Student: The target is a DUF3081 domain-containing protein from Bacillales, possibly a single domain of it, and the binder is an 88-residue minibinder.

Target: MSSDHTLNMLETLKYYCDSQITQTFSTDKQQIISVCYLKNNQSFEITYTETNIKKNFRYIESAAEEIEKALRN

Starting design: MEKALKKLKKKFPKVIKEFLEEAESKPGGVKPLALIASDGSFYLILEAGGKLTIKFFNANGNFESKMEMPYSEELAKKIFKILKKEAN

Predicted complex (target, then binder):
């Protein structure tokens, strides 16, 4: 996945945080993570679909790095 | 848009067949769209059931991510503008 695409989509989630946009990422037809932007926390929330574990990242670069890491494995 | 779908159907026929079948199976005047980026990656875009769904595929035709939101004409226009800009 292009890192520029991931960054642009995360910027979109943040900019339109009131529009209920959800971004999901998948490998091998399996949804691996979902991402939304939490306006009140000013952070991206990444949810691992299989375990329902949630991680929060204030900075877009940190969120993008976590997404890339999750999709590589 | 029709041109992009025609190109993609030639290159990735199974992907486009499944997309068009999904579009036909949903009620409400569905309008399937596609955008091809300069690197060969592409978006498949479907408005159905009050929801806007945008699926992203890499240049090899593999699905990588999906964006979903409640449909509004205003939001759809803004999102399409962003996707067209990224595709170029």
């Amino acid at each position: 996945m292009s890192s520029d695409h991931t960054l642009n989509m995360l910027e979109t989630l943040k900019y339109y945080c009131d529009s209920q946009i959800t971004q999901t990422f998948s490998t091998d037809k399996q949804q691996i993570i979902s991402v939304c932007y939490l306006k009140n926390n000013q952070s991206f929330e990444i949810t691992y679909t299989e375990t329902n574990i949630k991680k929060n990242f204030r900075y877009i670069e940190s969120a993008a790095e976590e997404i890339e890491k999750a999709l590589r494995n | 848009m029709e041109k992009a779908l025609k190109k993609l159907k030639k290159k990735f026929p199974k992907v486009i067949k499944e997309f068009l079948e999904e579009a036909e199976s949903k009620p409400g005047g569905v309008k399937p769209l596609a955008l091809i980026a300069s690197d060969g990656s592409f978006y498949l875009i479907l408005e159905a059931g009050g929801k806007l769904t945008i699926k992203f595929f890499n240049a090899n035709g593999n699905f990588e991510s999906k964006m979903e939101m409640p449909y509004s004409e205003e939001l759809a226009k803004k999102i399409f503008k962003i996707l067209k800009k990224e595709a170029n």

How does this design sit?

Tutor: Its fourth strand runs alongside a target strand, with binder Glu64, Lys66 and Glu68 pairing backbone to backbone with target Ser26, Thr24 and Thr22. Between them, Ser65 hydrogen-bonds to target Gln23, and Met67 lies against Met9, Ile21 and Gln23. The binder's third helix covers target Tyr16 with Leu75, Lys78 and Ile79, while binder Tyr43, Phe56 and Glu86 surround target His5. However plausible, these structures and all the binding effects are computed, not measured.

Student: Do the binder mutations E68S and M69V weaken the interaction?

Tutor: Yes, the predicted interaction weakens greatly. Originally Glu68 pairs with target Thr22 and Met69 rests on Ile21, but the variant cannot be placed reliably. The shorter valine may fall short of Ile21, though either mutation could be responsible. The starting design remains the incumbent, the best so far and the base for the next design.

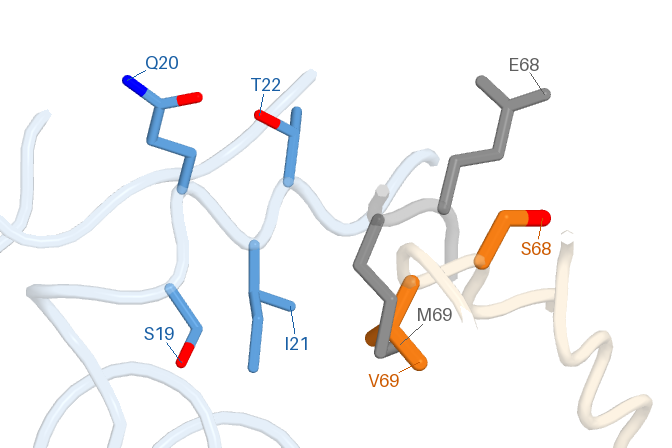
M69V and E68S near target Gln20, Ile21 and Thr22, with old side chains gray, new ones orange and target residues blue. Here and below, any dashes link polar atoms that lie close in one sampled model; the text follows the consensus of the predictions, so the two can differ.

Student: Is binding impaired by K66R with E68D?

Tutor: Yes, it is predicted to be impaired. Both positions keep their strand pairing with target Thr24 and Thr22, but Arg66 lacks the backbone hydrogen bond that Lys66 makes to Gln23. Aspartate also suits strands poorly, which may contribute. Neither is kept.

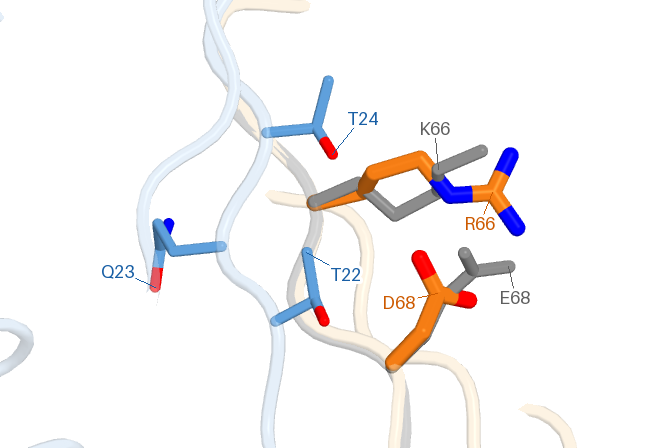
K66R and E68D beside target Thr22, Gln23 and Thr24.

Student: Does the S65Q, K66I design outperform the incumbent?

Tutor: No, it underperforms badly in the prediction. Ser65 bonds to target Gln23 and nestles against Phe25, and Lys66 pairs with Thr24, whereas the variant has no dependable binding position. Glutamine may be too big for the serine's space, though Ile66 could also be at fault.

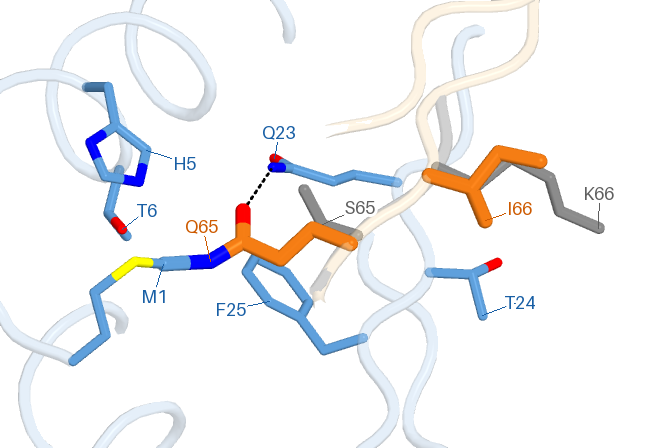
S65Q and K66I with target His5, Gln23, Thr24 and Phe25.

Student: What happens to binding with F56Y and K66E?

Tutor: It likely goes up, by a large margin. Tyr56 keeps the phenylalanine's contact with target His5. Glu66 retains the lysine's bonds to Gln23 and Thr24 and adds another to Thr24. Binder Ser65 gains a hydrogen bond to His5, while Tyr43 eases away from it. The added polar contacts may explain the gain, but the two mutations cannot be credited separately. This design becomes the incumbent.

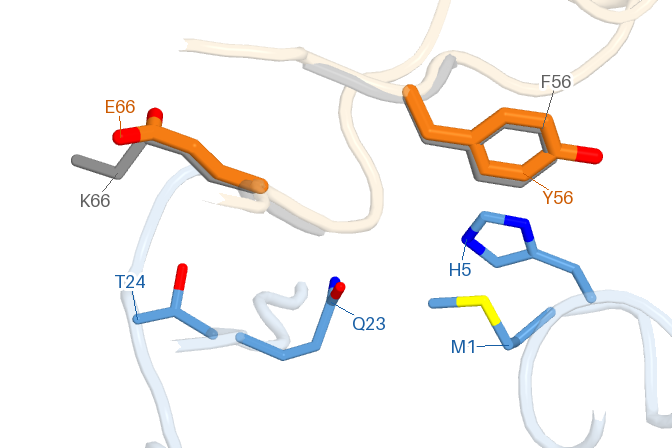
K66E and F56Y with target His5, Gln23 and Thr24.

Student: With L83G and E86H, is binding tightened or loosened?

Tutor: Much loosened, by the look of the prediction. In the incumbent, Leu83 grazes target Met9, and Glu86 lies against His5 and hydrogen-bonds to it. The variant finds no convincing placement. Glycine may destabilize the binder's helix, and histidine may be a poor substitute for the carboxylate.

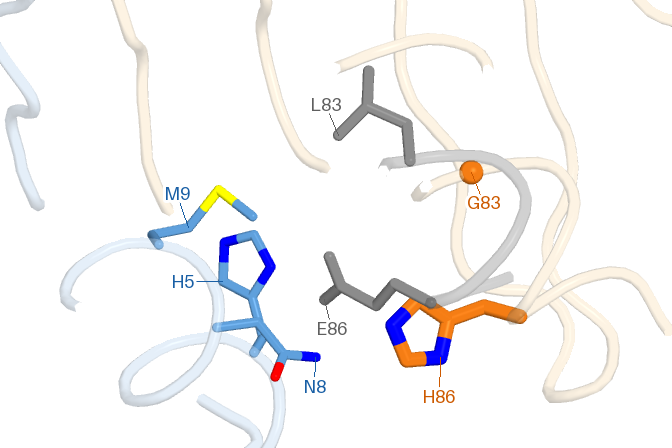
E86H and L83G, laid onto the earlier design's pose, near target His5, Asn8 and Met9.

Student: Do Y56L and I79V weaken the interaction?

Tutor: Yes, the modelled interaction is far weaker. Leu56 still meets target His5, but Val79 gives up the isoleucine's contact with Tyr16 and only brushes Thr12. The Ser65 bond to His5 and the Glu66 bond to Gln23 disappear. Binder Asp39 and Tyr43 now bond to His5, and Glu86 to Asn8, apparently without making up for the smaller side chains.

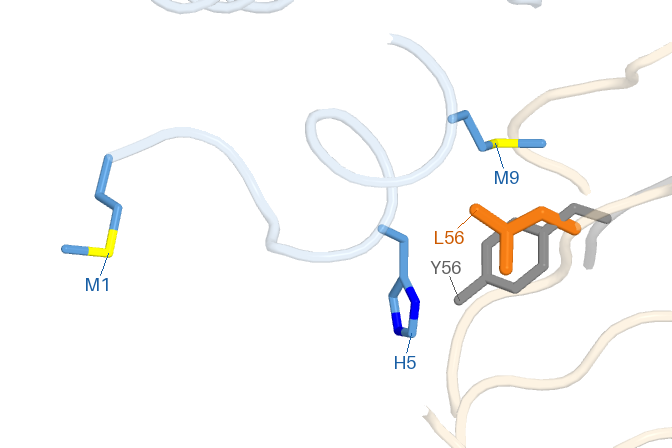
Y56L near target Met1, His5 and Met9.

Student: Is binding impaired by Y43W with S65L?

Tutor: Yes, severely, according to the prediction. Trp43 presses against target His5 and Met9, where the tyrosine only skims His5. Leu65 touches Met1, Met9 and Phe25 but cannot make the serine's hydrogen bonds to His5 and Gln23. Binder Met67 loses Thr12 and Ile21, and Glu66 loses Gln23, suggesting that the added bulk displaces the strand.

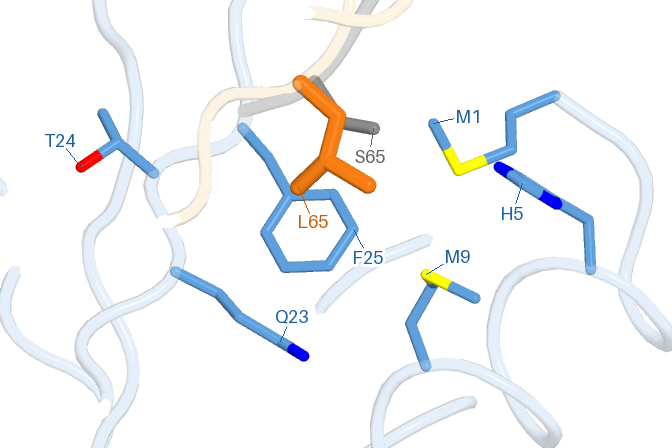
S65L among target Met1, His5, Met9, Gln23 and Phe25.

Student: Is it correct to say that P70S with E86T outperforms the incumbent?

Tutor: No, it is predicted to fall far short. Ser70 loses the proline's contact with target Gln20, and Thr86 engages Asn8 instead of His5, perhaps for lack of reach. Binder Tyr43 picks up His5 and Leu83 settles against Met9, but Ser65 and Glu66 both let go of Gln23.

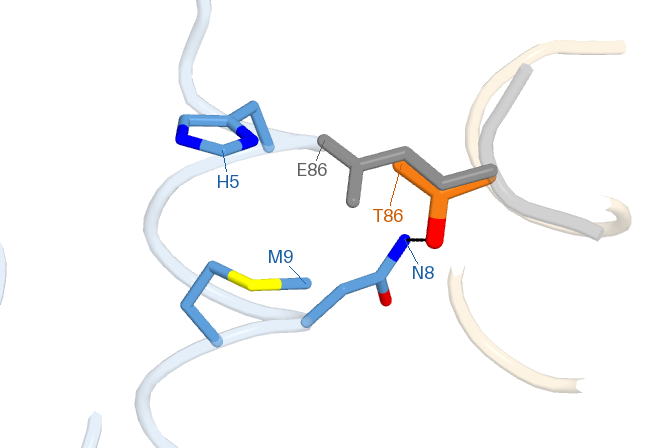
E86T near target His5, Asn8 and Met9.

Student: What happens to binding with E68M and L75M?

Tutor: It likely stays put. Met68 pairs with target Thr22 as glutamate does, since that bond needs only backbone. Met75 covers Tyr16 and Ser19 like leucine, plausibly because it is similarly large and nonpolar, although binder Ile79 slips off Tyr16. With no clear gain, the incumbent stays.

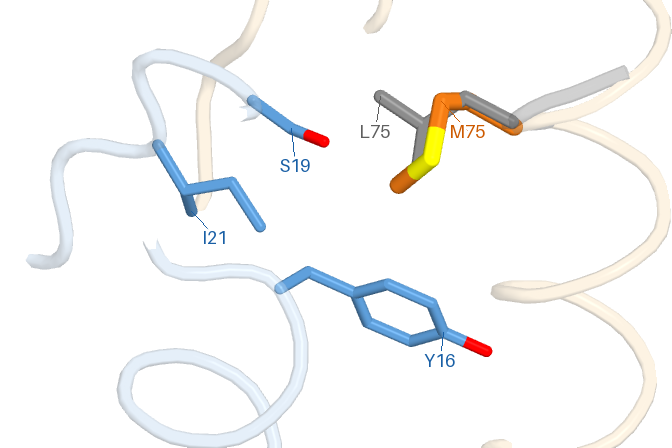
L75M beside target Tyr16, Ser19 and Ile21.

Student: With Y43H and E86V, is binding tightened or loosened?

Tutor: Loosened, going by the prediction. His43 hydrogen-bonds to target His5, which the tyrosine hardly reaches. But Val86 rests against Asn8 and cannot replace the glutamate's bond to His5, and binder Ser65 loses its His5 bond too. The new partner for His5 seems not to repay those losses.

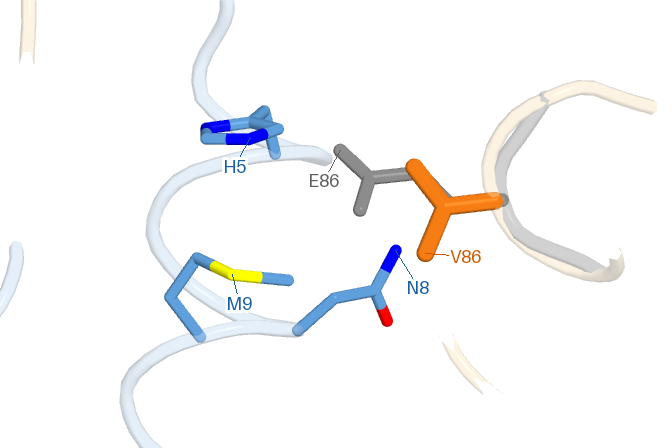
E86V near target His5, Asn8 and Met9.

Student: Do E66R and L75V weaken the interaction?

Tutor: Yes, the predicted weakening is large. Arg66 keeps the strand pairing and the bond to target Gln23, but not the glutamate's extra bond to Thr24. Val75 reaches Tyr16 but no longer Ser19. Binder Ser65 loses Gln23 and Glu86 loses its His5 bond, despite new contacts from Tyr43 to His5 and Ile79 to Thr12.

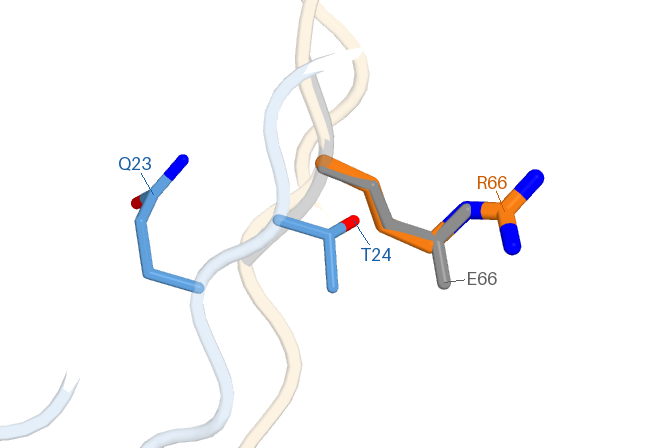
E66R beside target Gln23 and Thr24.

Student: Is binding impaired by K78L with L83Y?

Tutor: Yes, heavily in the prediction, which leaves the binder's position uncertain. In the incumbent, Lys78 lies along target Tyr16 and Leu83 just reaches Met9. A tyrosine at 83 may crowd the helix, or leucine may fit Tyr16 less well than the long, flexible lysine.

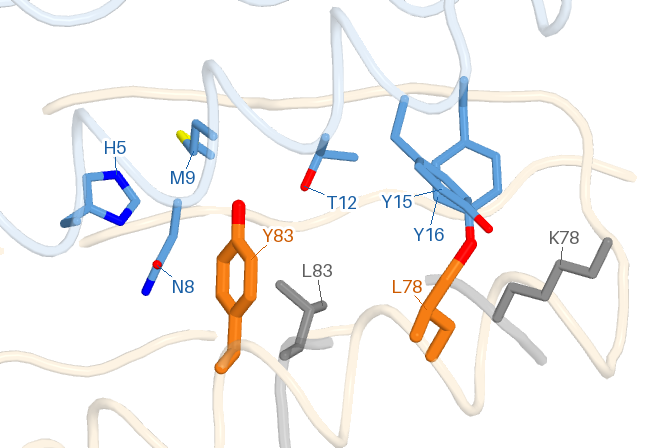
K78L and L83Y with target Met9, Thr12, Tyr15 and Tyr16.

Student: Does Y56T with I79V outperform the incumbent?

Tutor: No, its computed binding is far poorer, and no trustworthy arrangement emerges. Tyr56 against target His5 and Ile79 against Tyr16 are both shortened, which could leave gaps. Val79 has now appeared in two poor designs, but always alongside the loss of the ring at 56, so the blame stays unassigned.

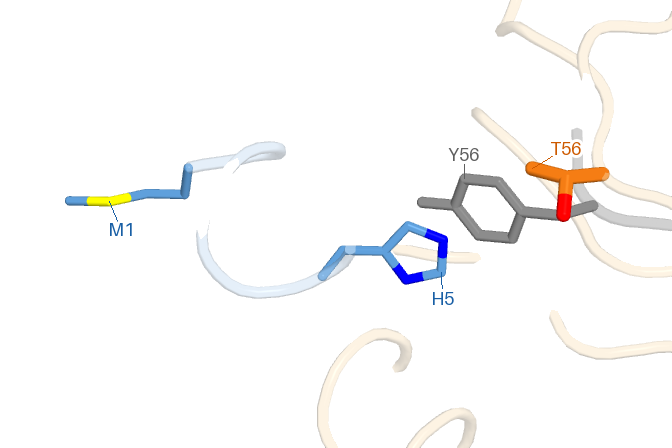
Y56T near target Met1 and His5.

Student: What happens to binding with Y56L and L75Y?

Tutor: It likely drops sharply, and the model cannot settle on a complex. Leucine again removes the ring beside target His5, while a rigid tyrosine may be too bulky for the place Leu75 fills against Tyr16 and Ser19.

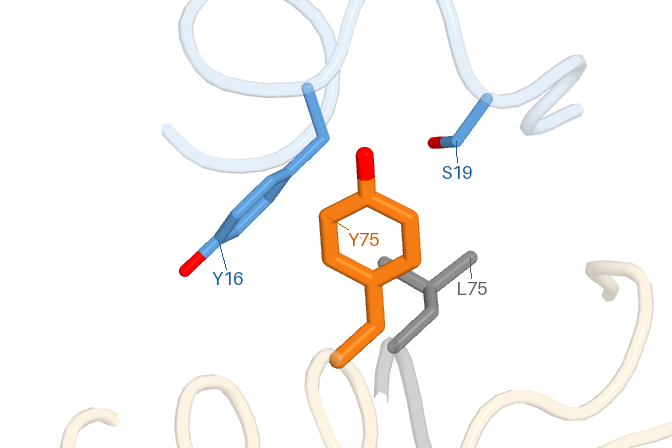
L75Y beside target Tyr16 and Ser19.

Student: With Y56F and L75Q, is binding tightened or loosened?

Tutor: Greatly loosened, as predicted, with no reliable placement. Phe56 sits against target His5 in the starting design, so suspicion falls more on Gln75, which puts a polar amide where leucine meets Tyr16 and Ser19. Losing the tyrosine hydroxyl may matter too.

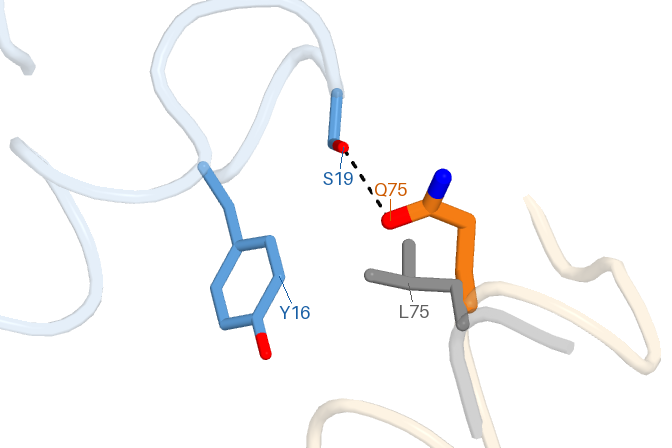
L75Q beside target Tyr16 and Ser19.

Student: Do E18K and E68D weaken the interaction?

Tutor: Yes, the expected loss is large. Binder Glu18 has a faint contact with target Lys29, which Lys18 lacks, and the like charges may repel. Asp68 still pairs with Thr22, but this is the second design carrying it to fare worse. Binder Glu86 also leaves His5 as Tyr43 moves in, a shift the local contacts don't explain.

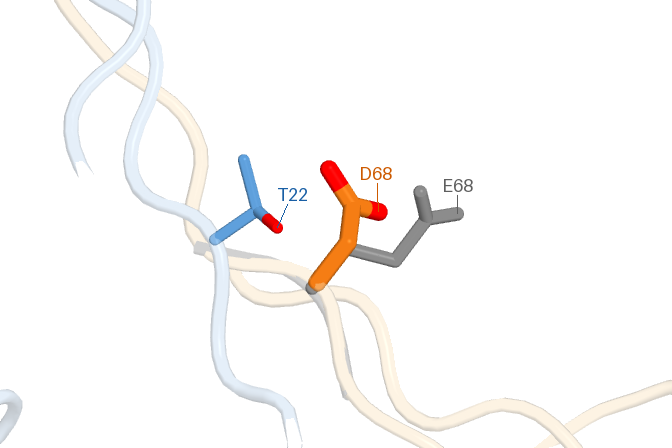
E68D beside target Thr22.

Student: Is binding impaired by K6E with I82V?

Tutor: Not at all; it is predicted to be enhanced. Binder position 6 has no lasting target contact before or after. Ile82 rests on target Thr12, whereas Val82 lightly touches Met9, Thr12 and Tyr16, and binder Glu86 adds a bond to Asn8 while keeping His5. Valine may let the helix settle closer, though the charge change at 6 could contribute. This is the new incumbent.

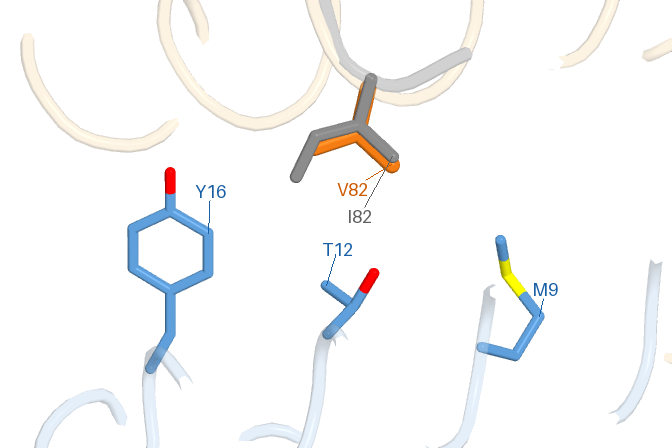
I82V near target Met9, Thr12 and Tyr16.

Student: Does E68L with L75G outperform that incumbent?

Tutor: No, it is predicted to underperform by a wide margin. Leu68 preserves the pairing with target Thr22, but Gly75 has no side chain to cover Tyr16 and Ser19 and may loosen the helix. Binder Glu86, on that same helix, loses His5, which Tyr43 takes up. Neither mutation is kept.

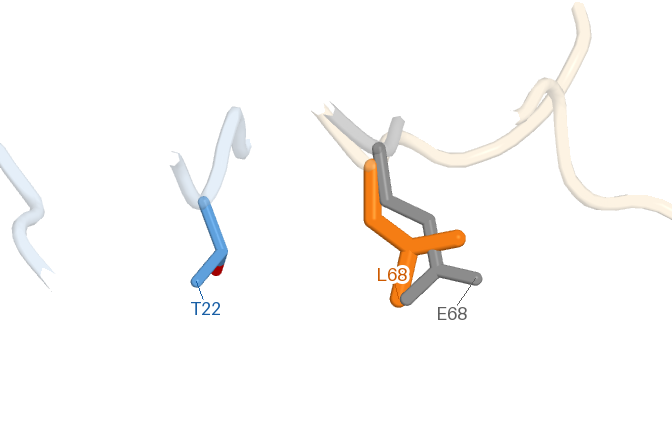
E68L beside target Thr22.

Student: Which design is best overall?

Tutor: The one carrying K6E, F56Y, K66E and I82V. Its interface is modelled with confidence, and its predicted binding is far better than that of the starting design.

Final design: MEKALEKLKKKFPKVIKEFLEEAESKPGGVKPLALIASDGSFYLILEAGGKLTIKYFNANGNFESEMEMPYSEELAKKIFKVLKKEAN

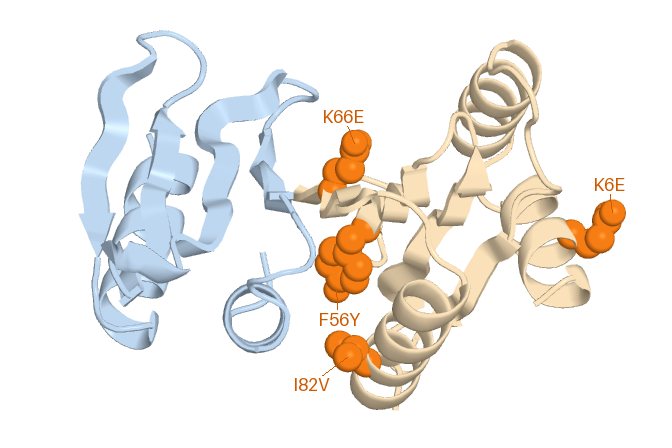
The whole final complex, with the target pale blue, the binder pale orange and side chains that differ from the start as orange spheres.

Student: So what does this target want from a binder?

Tutor: Mutations always come in pairs here, so single-position preferences are inferences. The predictions favor a strand that pairs through binder positions 64, 66 and 68 with target Ser26, Thr24 and Thr22. Along it they favor a small, polar Ser65 and a Glu66, with Met67, Met69 and Pro70 covering target Met9, Ile21 and Gln20. Position 68 accepts glutamate or methionine.

Around target His5, they favor a ring at binder 56, with tyrosine in the best designs, and a long hydrogen-bonding Glu86. Over target Tyr16, they favor leucine or methionine at 75, backed by Lys78 and Ile79, with the smaller Val82 nearby.

They disfavor bulk at 65, arginine at 66, aspartate at 68, glycine in the contacting helix, and shortened side chains at 56, 79 or 86. At 75, avoid small, polar or aromatic replacements.